Interviewer: A tryptophan sits beside a cysteine near the end of our target, a stretch of the plant protein Brassinosteroid insensitive 1-associated receptor kinase 1. The target reads: MLNLGNNNLSGTIPNSIGFLADLQSLNLYGNKFSGQIPFSIQNCTQLVKLDLSSNNLDGSVPTWIGTSLSKLKFLILRSNKLSGEISSALCQLSSLQILDLSDNRFTGIIPWCVTISLQ

The starting nanobody, numbered sequentially along its chain, reads: EVQLVESGGGLVQPGGSLRLSCAASGRLSDTWNGGWFRQAPGKGRELVASISWDGRSTYYPDSVEGRFTISRDNAKRMVYLQMNSLRAEDTAVYYCAAIETLGRGVYRFYWGQGTQVTVSS

Predicted starting complex, target first:
Amino acid sequence: MLNLGNNNLSGTIPNSIGFLADLQSLNLYGNKFSGQIPFSIQNCTQLVKLDLSSNNLDGSVPTWIGTSLSKLKFLILRSNKLSGEISSALCQLSSLQILDLSDNRFTGIIPWCVTISLQ
Amino acid sequence: EVQLVESGGGLVQPGGSLRLSCAASGRLSDTWNGGWFRQAPGKGRELVASISWDGRSTYYPDSVEGRFTISRDNAKRMVYLQMNSLRAEDTAVYYCAAIETLGRGVYRFYWGQGTQVTVSS
């Protein structure tokens, strides 16, 4: 529904995006967005696809992605500066088909539901 | 194109046993990890067992450890869940999952349709 990919947008992702509660697809890939994934996206409970890849986002992957975005099939966060541990809350995404966390700065134990090196 | 088909669910008394089966078909790599998840009414989907592609690593949460056993037969593309000492709280729809690693940090999930397990006297 909203595609602003491959632009020169910068600054933080605006909190006003959360007012788009019926949004099913949010594509902001290939911009220069910085800062953390904004909390207000948790209000977009109809999201099927979230693509924030190839930006300068930092902070951790928020736990509310797993708890609030239950319809999510595609979570694409590759090529950012995301850090910290990957929360096991992502294991609650029962519709998930593709998870791409590549090219980030994650540390620690990968949640077992994403499987590589489970123990 | 990839299909996972669960079977073996049903009604069982507390203390009883069931064996769930999951048949995978379609284009899957040889290195897919298997999993069983469950979802009780009004609750989120939770993992109950996982097994690595080569069958050498398994994981169980505390709620089922010692009672459930996951296994696989790669020649038949099957994943199994043996459930023993069943309790009322094990009542749920059970889903098979296959997880492929497409690259470092990139995962593809496939899900079955689910099979109902009901533990009731």

How does it meet that tryptophan, W112?

Designer: Through binder L47 and Y59, while CDR3 pairs backbone to backbone with target Q97, L99 and L101. Every structure and outcome here is a model's prediction, plausible but never measured.

Interviewer: What does the first step, N33D in CDR1 with I99L in CDR3, do?

Designer: Predicted affinity decreases. Both positions shift from faint contacts toward target W112, which binder Y59 loses, and binder F109 leaves target V114. That rearrangement may be the cost. The start remains the running best.

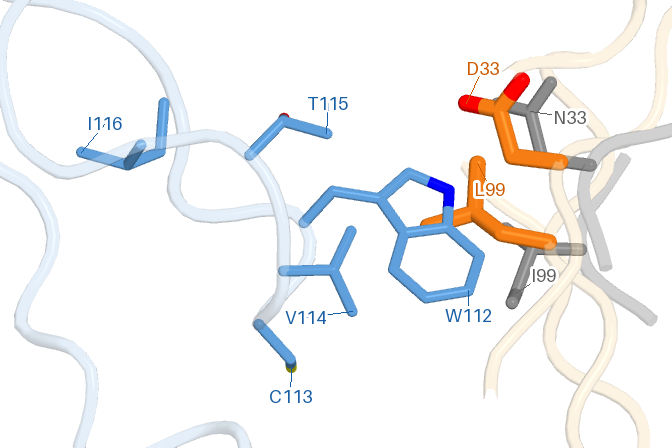
N33D and I99L near target W112 to I116, with old side chains gray, new ones orange and target residues blue. Throughout, dashed lines are the polar contacts of just the one model drawn; some don't hold up in repeat predictions, and the text doesn't count them.

Interviewer: And N33D with F109Y in CDR3?

Designer: A large predicted gain, and the new running best. Where N33 only grazed the target, D33 hydrogen-bonds to target T115 and lies against I116. Y109 keeps the ring's contacts with target L96 and Q97, and trades nonpolar contact with V114 for a hydrogen bond to its backbone. Either new bond could contribute.

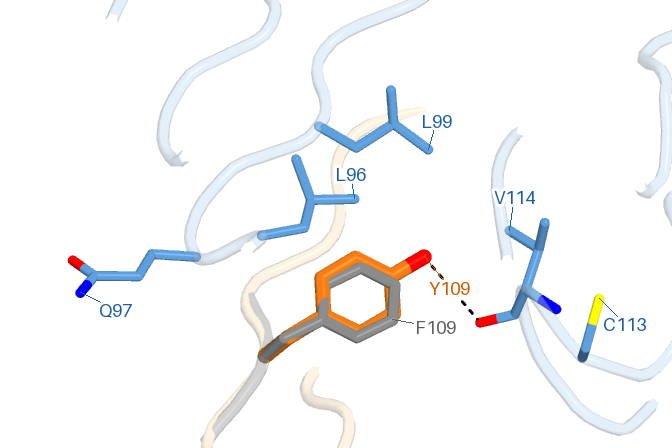
F109Y beside target L96, Q97 and V114.

Interviewer: What about R104K and Y107R, both in CDR3?

Designer: The design ranks far lower, and the model cannot place it reliably. R104 only brushed target S102, whereas Y107 covered target L99, V114 and T115. A charged side chain on that largely nonpolar patch is the likelier problem.

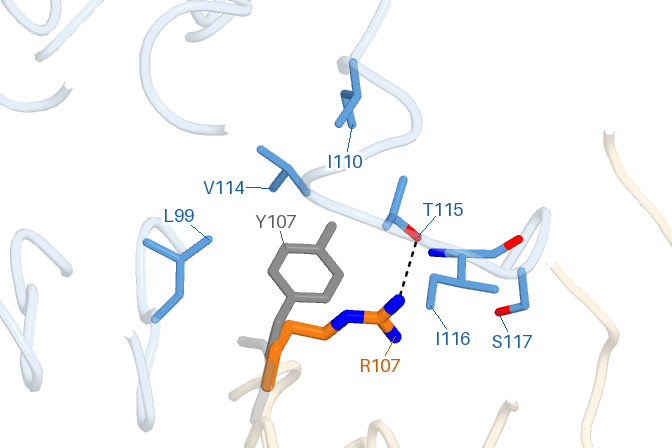
Y107R near target L99, V114 and T115.

Interviewer: Over in CDR2, how do I51L and T58R fare?

Designer: They are predicted to be harmless, but no better, so neither is kept. Position 51 skims target I116 either way, and R58 gives up the threonine's marginal contact there. Both seem peripheral.

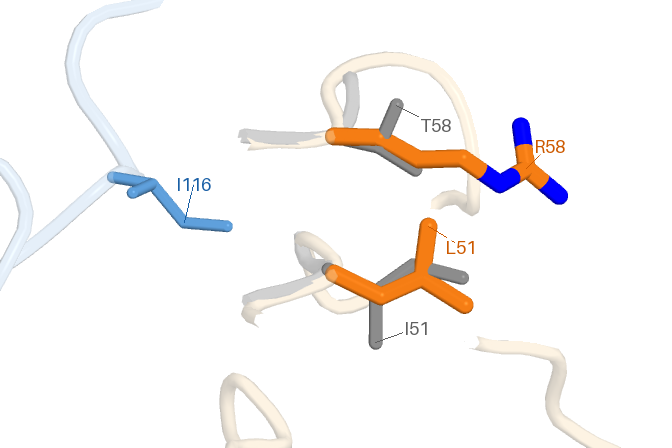
I51L and T58R near target I116.

Interviewer: Next come T31D and D33N in CDR1.

Designer: Predicted affinity is much lower. Neither residue at 31 holds a target contact. N33 still touches target I116 but lacks the aspartate's hydrogen bond to T115, a plausible cause, though the added charge at 31 could matter too.

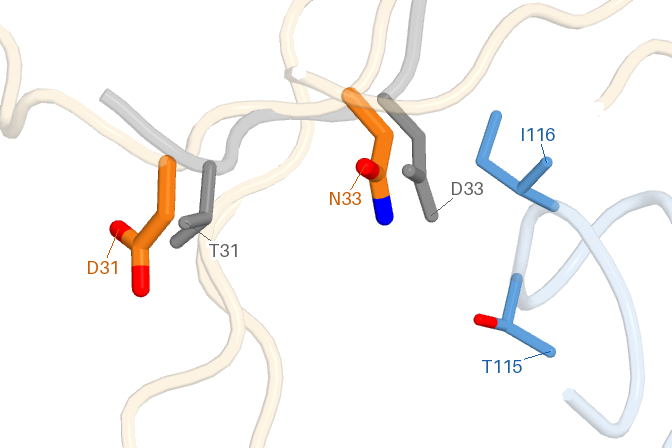
D33N and T31D near target T115 and I116.

Interviewer: Suppose D33N comes with Y59M in CDR2?

Designer: That is a predicted loss. The bond to target T115 disappears again, while methionine replaces the aromatic ring against target W112. Binder F37 also loses target C113, and Y107 loses V114, despite new contacts elsewhere. The pair of reversions suggests that 33 prefers aspartate.

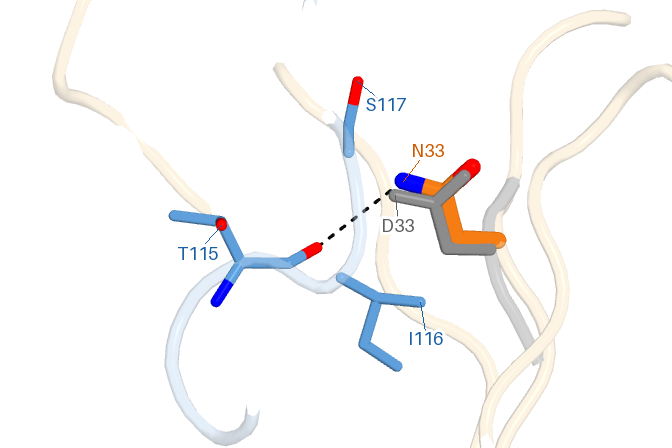
D33N beside target T115, I116 and S117.

Interviewer: What happens with Y107N and R108Y in CDR3?

Designer: Predicted affinity decreases sharply, and no dependable binding arrangement emerges. Y107 paired with the backbone of target L99, and R108 rested on target I98. Changing both may unsettle the paired strand.

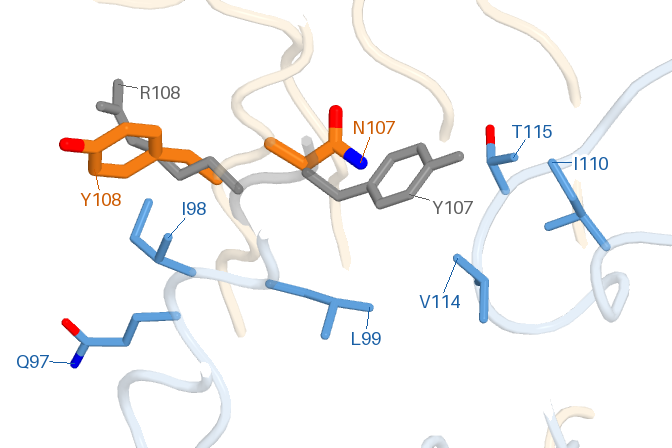
Y107N and R108Y, laid onto the earlier design's pose, near target I98, L99 and V114.

Interviewer: And G105L with Y109F, in the same loop?

Designer: This ranks higher and becomes the running best. Glycine offered only a backbone bond to target L101; leucine keeps it and adds nonpolar contact with target L101 and I110. F109 gives up the bond to target V114 but lies against that residue. The added hydrophobic cover at 105 probably helps, though it isn't tested alone.

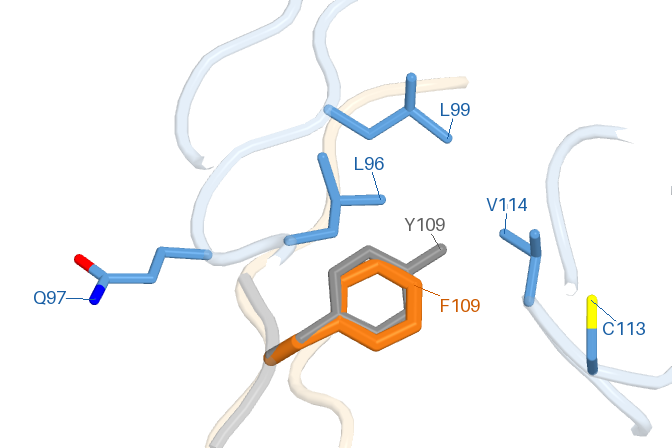
Y109F beside target L96, Q97 and V114.

Interviewer: How about the neighbouring V106L and Y107V?

Designer: They are predicted to be harmful. L106 meets target D100 as valine did. V107 keeps the backbone pairing but no longer reaches target T115, and binder I99 and F109 both lose target V114. Valine may be too small to replace the ring.

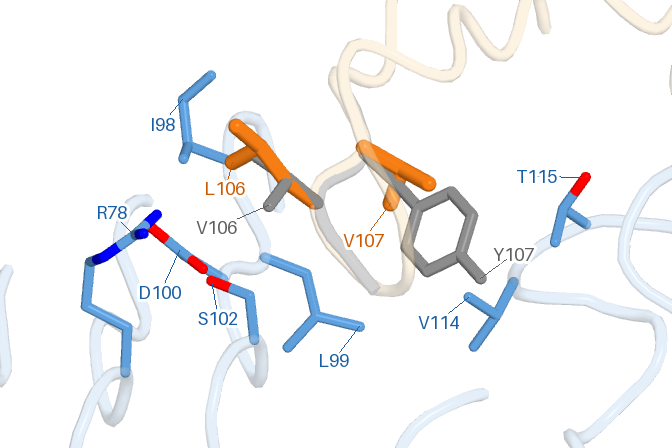
Y107V and V106L near target L99, D100, V114 and T115.

Interviewer: What of Y59R in CDR2 with R108G in CDR3?

Designer: A large predicted loss, with the complex too uncertain to read new contacts from. The edits remove the ring against target W112 and the side chain against target I98. Glycine may also loosen the strand.

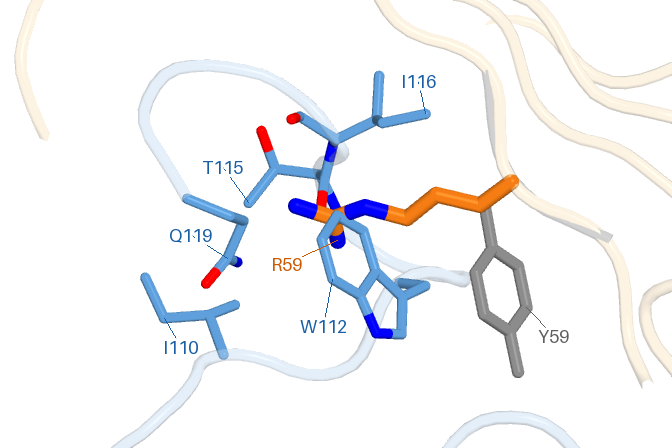
Y59R, laid onto the earlier design's pose, near target W112.

Interviewer: Now take D33S with Y107R.

Designer: Predicted affinity is far lower. In the running best, D33 now hydrogen-bonds to target S117, and serine fails to. R107 keeps the backbone pairing and bonds to the backbone of target V114, but loses tyrosine's close fit against V114 and T115. The new bond seems a poor exchange for those losses.

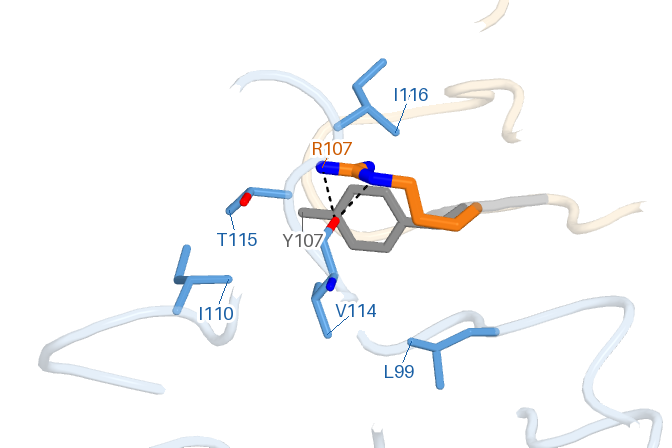
Y107R near target L99, V114 and T115.

Interviewer: And D33L with F109Q?

Designer: The pair ranks far lower, leaving the model unsure how the nanobody sits. Leucine cannot make the aspartate's bond to target S117, and glutamine removes the ring from target L96, Q97 and V114. Either could be responsible.

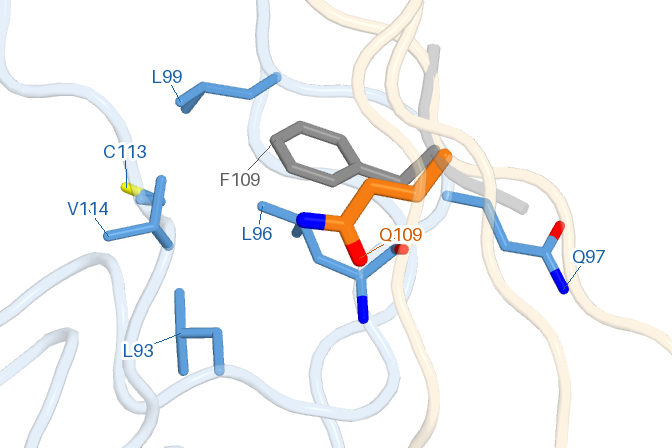
F109Q near target L96, Q97 and V114.

Interviewer: What do S50M in CDR2 and F109Y do?

Designer: Predicted affinity increases, and both join the running best. Serine hardly reached target W112 and I116, while the longer methionine settles against T115 and I116. Y109 restores the bond to the backbone of target V114, and binder L105 extends to target I86. Fuller cover of I116 may help, but the credit can't be divided.

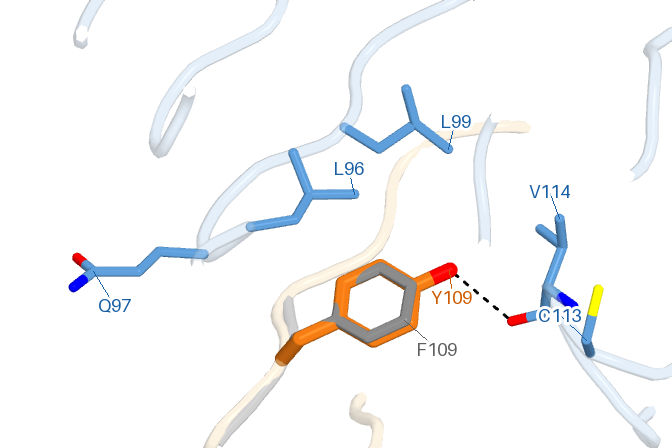
F109Y beside target L96, Q97 and V114.

Interviewer: How do M50Y and S57Y in CDR2 compare?

Designer: They are predicted to be very harmful. Y50 touches the same target residues as methionine, but Y57 only skims I116, where serine sat closely, and binder D33 loses I116 too. The rings may crowd that spot.

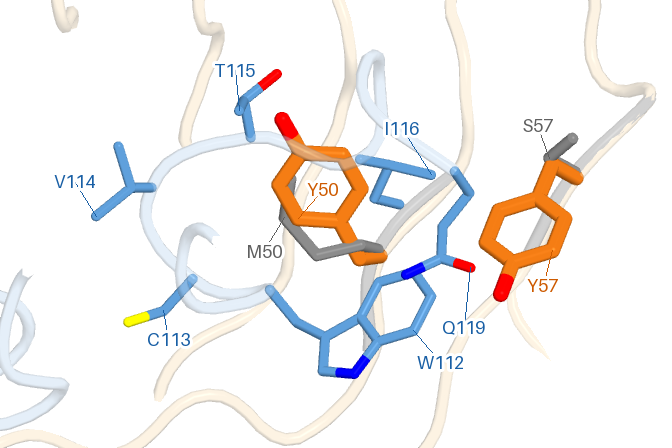
M50Y and S57Y near target W112, T115, I116 and Q119.

Interviewer: What about D33W, with S52G in CDR2?

Designer: Predicted affinity decreases steeply. W33 bonds to the backbone of target I116 and reaches L118, but the S117 bond goes, and binder M50 loses target T115. G52 drops a faint contact with I116. The added bulk apparently doesn't make up for the aspartate.

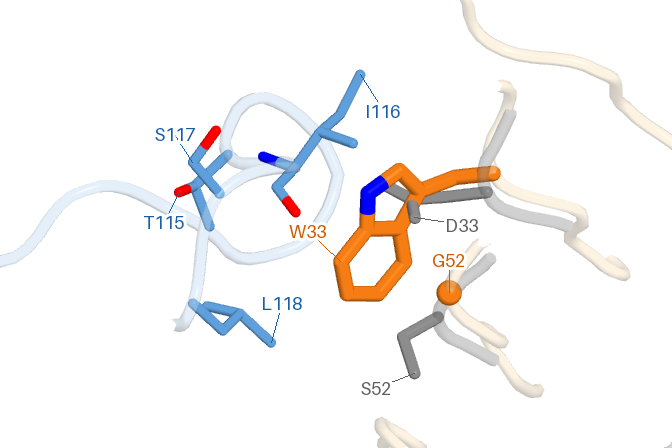
D33W and S52G near target T115 to L118.

Interviewer: And S52F with V106Q in CDR3?

Designer: That ranks much lower. F52 presses on target I116, which serine only grazed. Q106 keeps valine's contact with target D100, adds a hydrogen bond to it and reaches S102. These richer contacts don't explain the result.

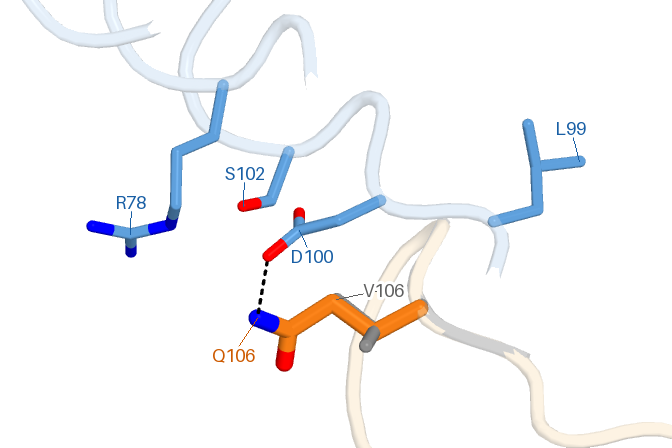
V106Q near target D100 and S102.

Interviewer: What follows from L102N and Y107N in CDR3?

Designer: Predicted affinity is lower. N102 loses a slight contact with target I98. N107 keeps the backbone pairing and bonds to the backbone of target V114, but no longer covers V114 and T115. Binder Y109's bond shifts from target V114 to C113. Again, a polar bond seems not to replace the ring.

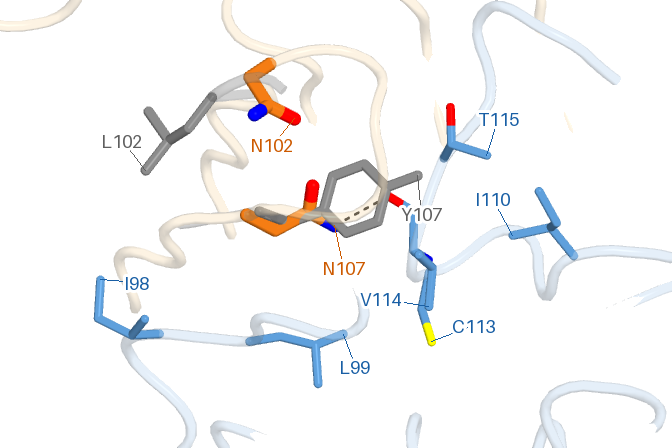
Y107N and L102N near target I98, L99, V114 and T115.

Interviewer: Which design comes out best overall?

Designer: The one carrying N33D, S50M, G105L and F109Y. It ranks far higher than the start, and the model is confident of its interface. It reads: EVQLVESGGGLVQPGGSLRLSCAASGRLSDTWDGGWFRQAPGKGRELVAMISWDGRSTYYPDSVEGRFTISRDNAKRMVYLQMNSLRAEDTAVYYCAAIETLGRLVYRYYWGQGTQVTVSS

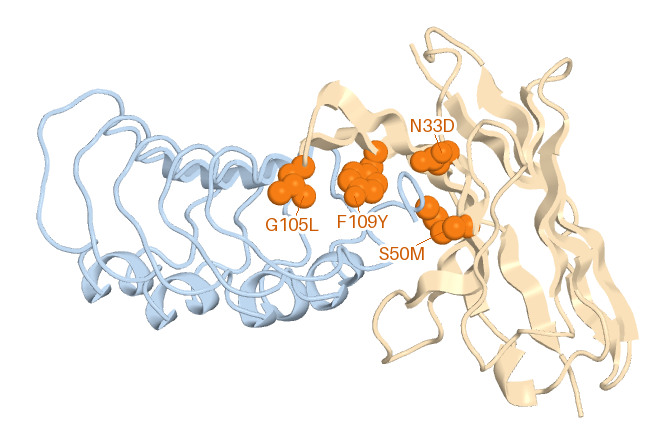
The final complex, with the target pale blue, the binder pale orange and side chains that differ from the start as orange spheres.

Interviewer: So what does this target want from a binder?

Designer: The predictions favor a CDR3 strand paired with target Q97, L99 and L101. Along it they favor leucine at binder 105 against target I86, L101 and I110, tyrosine at 107 over target V114 and T115, and an aromatic ring at 109, with V106 and R108 left in place.

Around target I116, they favor binder aspartate at 33 for a hydrogen bond, flexible methionine at 50 and small serines at 52 and 57. Binder F37, L47 and Y59 cover target W112 and C113, while R45 and W111 bond to the backbone of target S94 and L96.

They argue against replacing D33, removing the ring at 107 or 109, and crowding CDR2 with new aromatics. Since the edits come in pairs, these preferences are inferences, firmest at 33 and 107, where several different replacements all appear in designs that rank lower.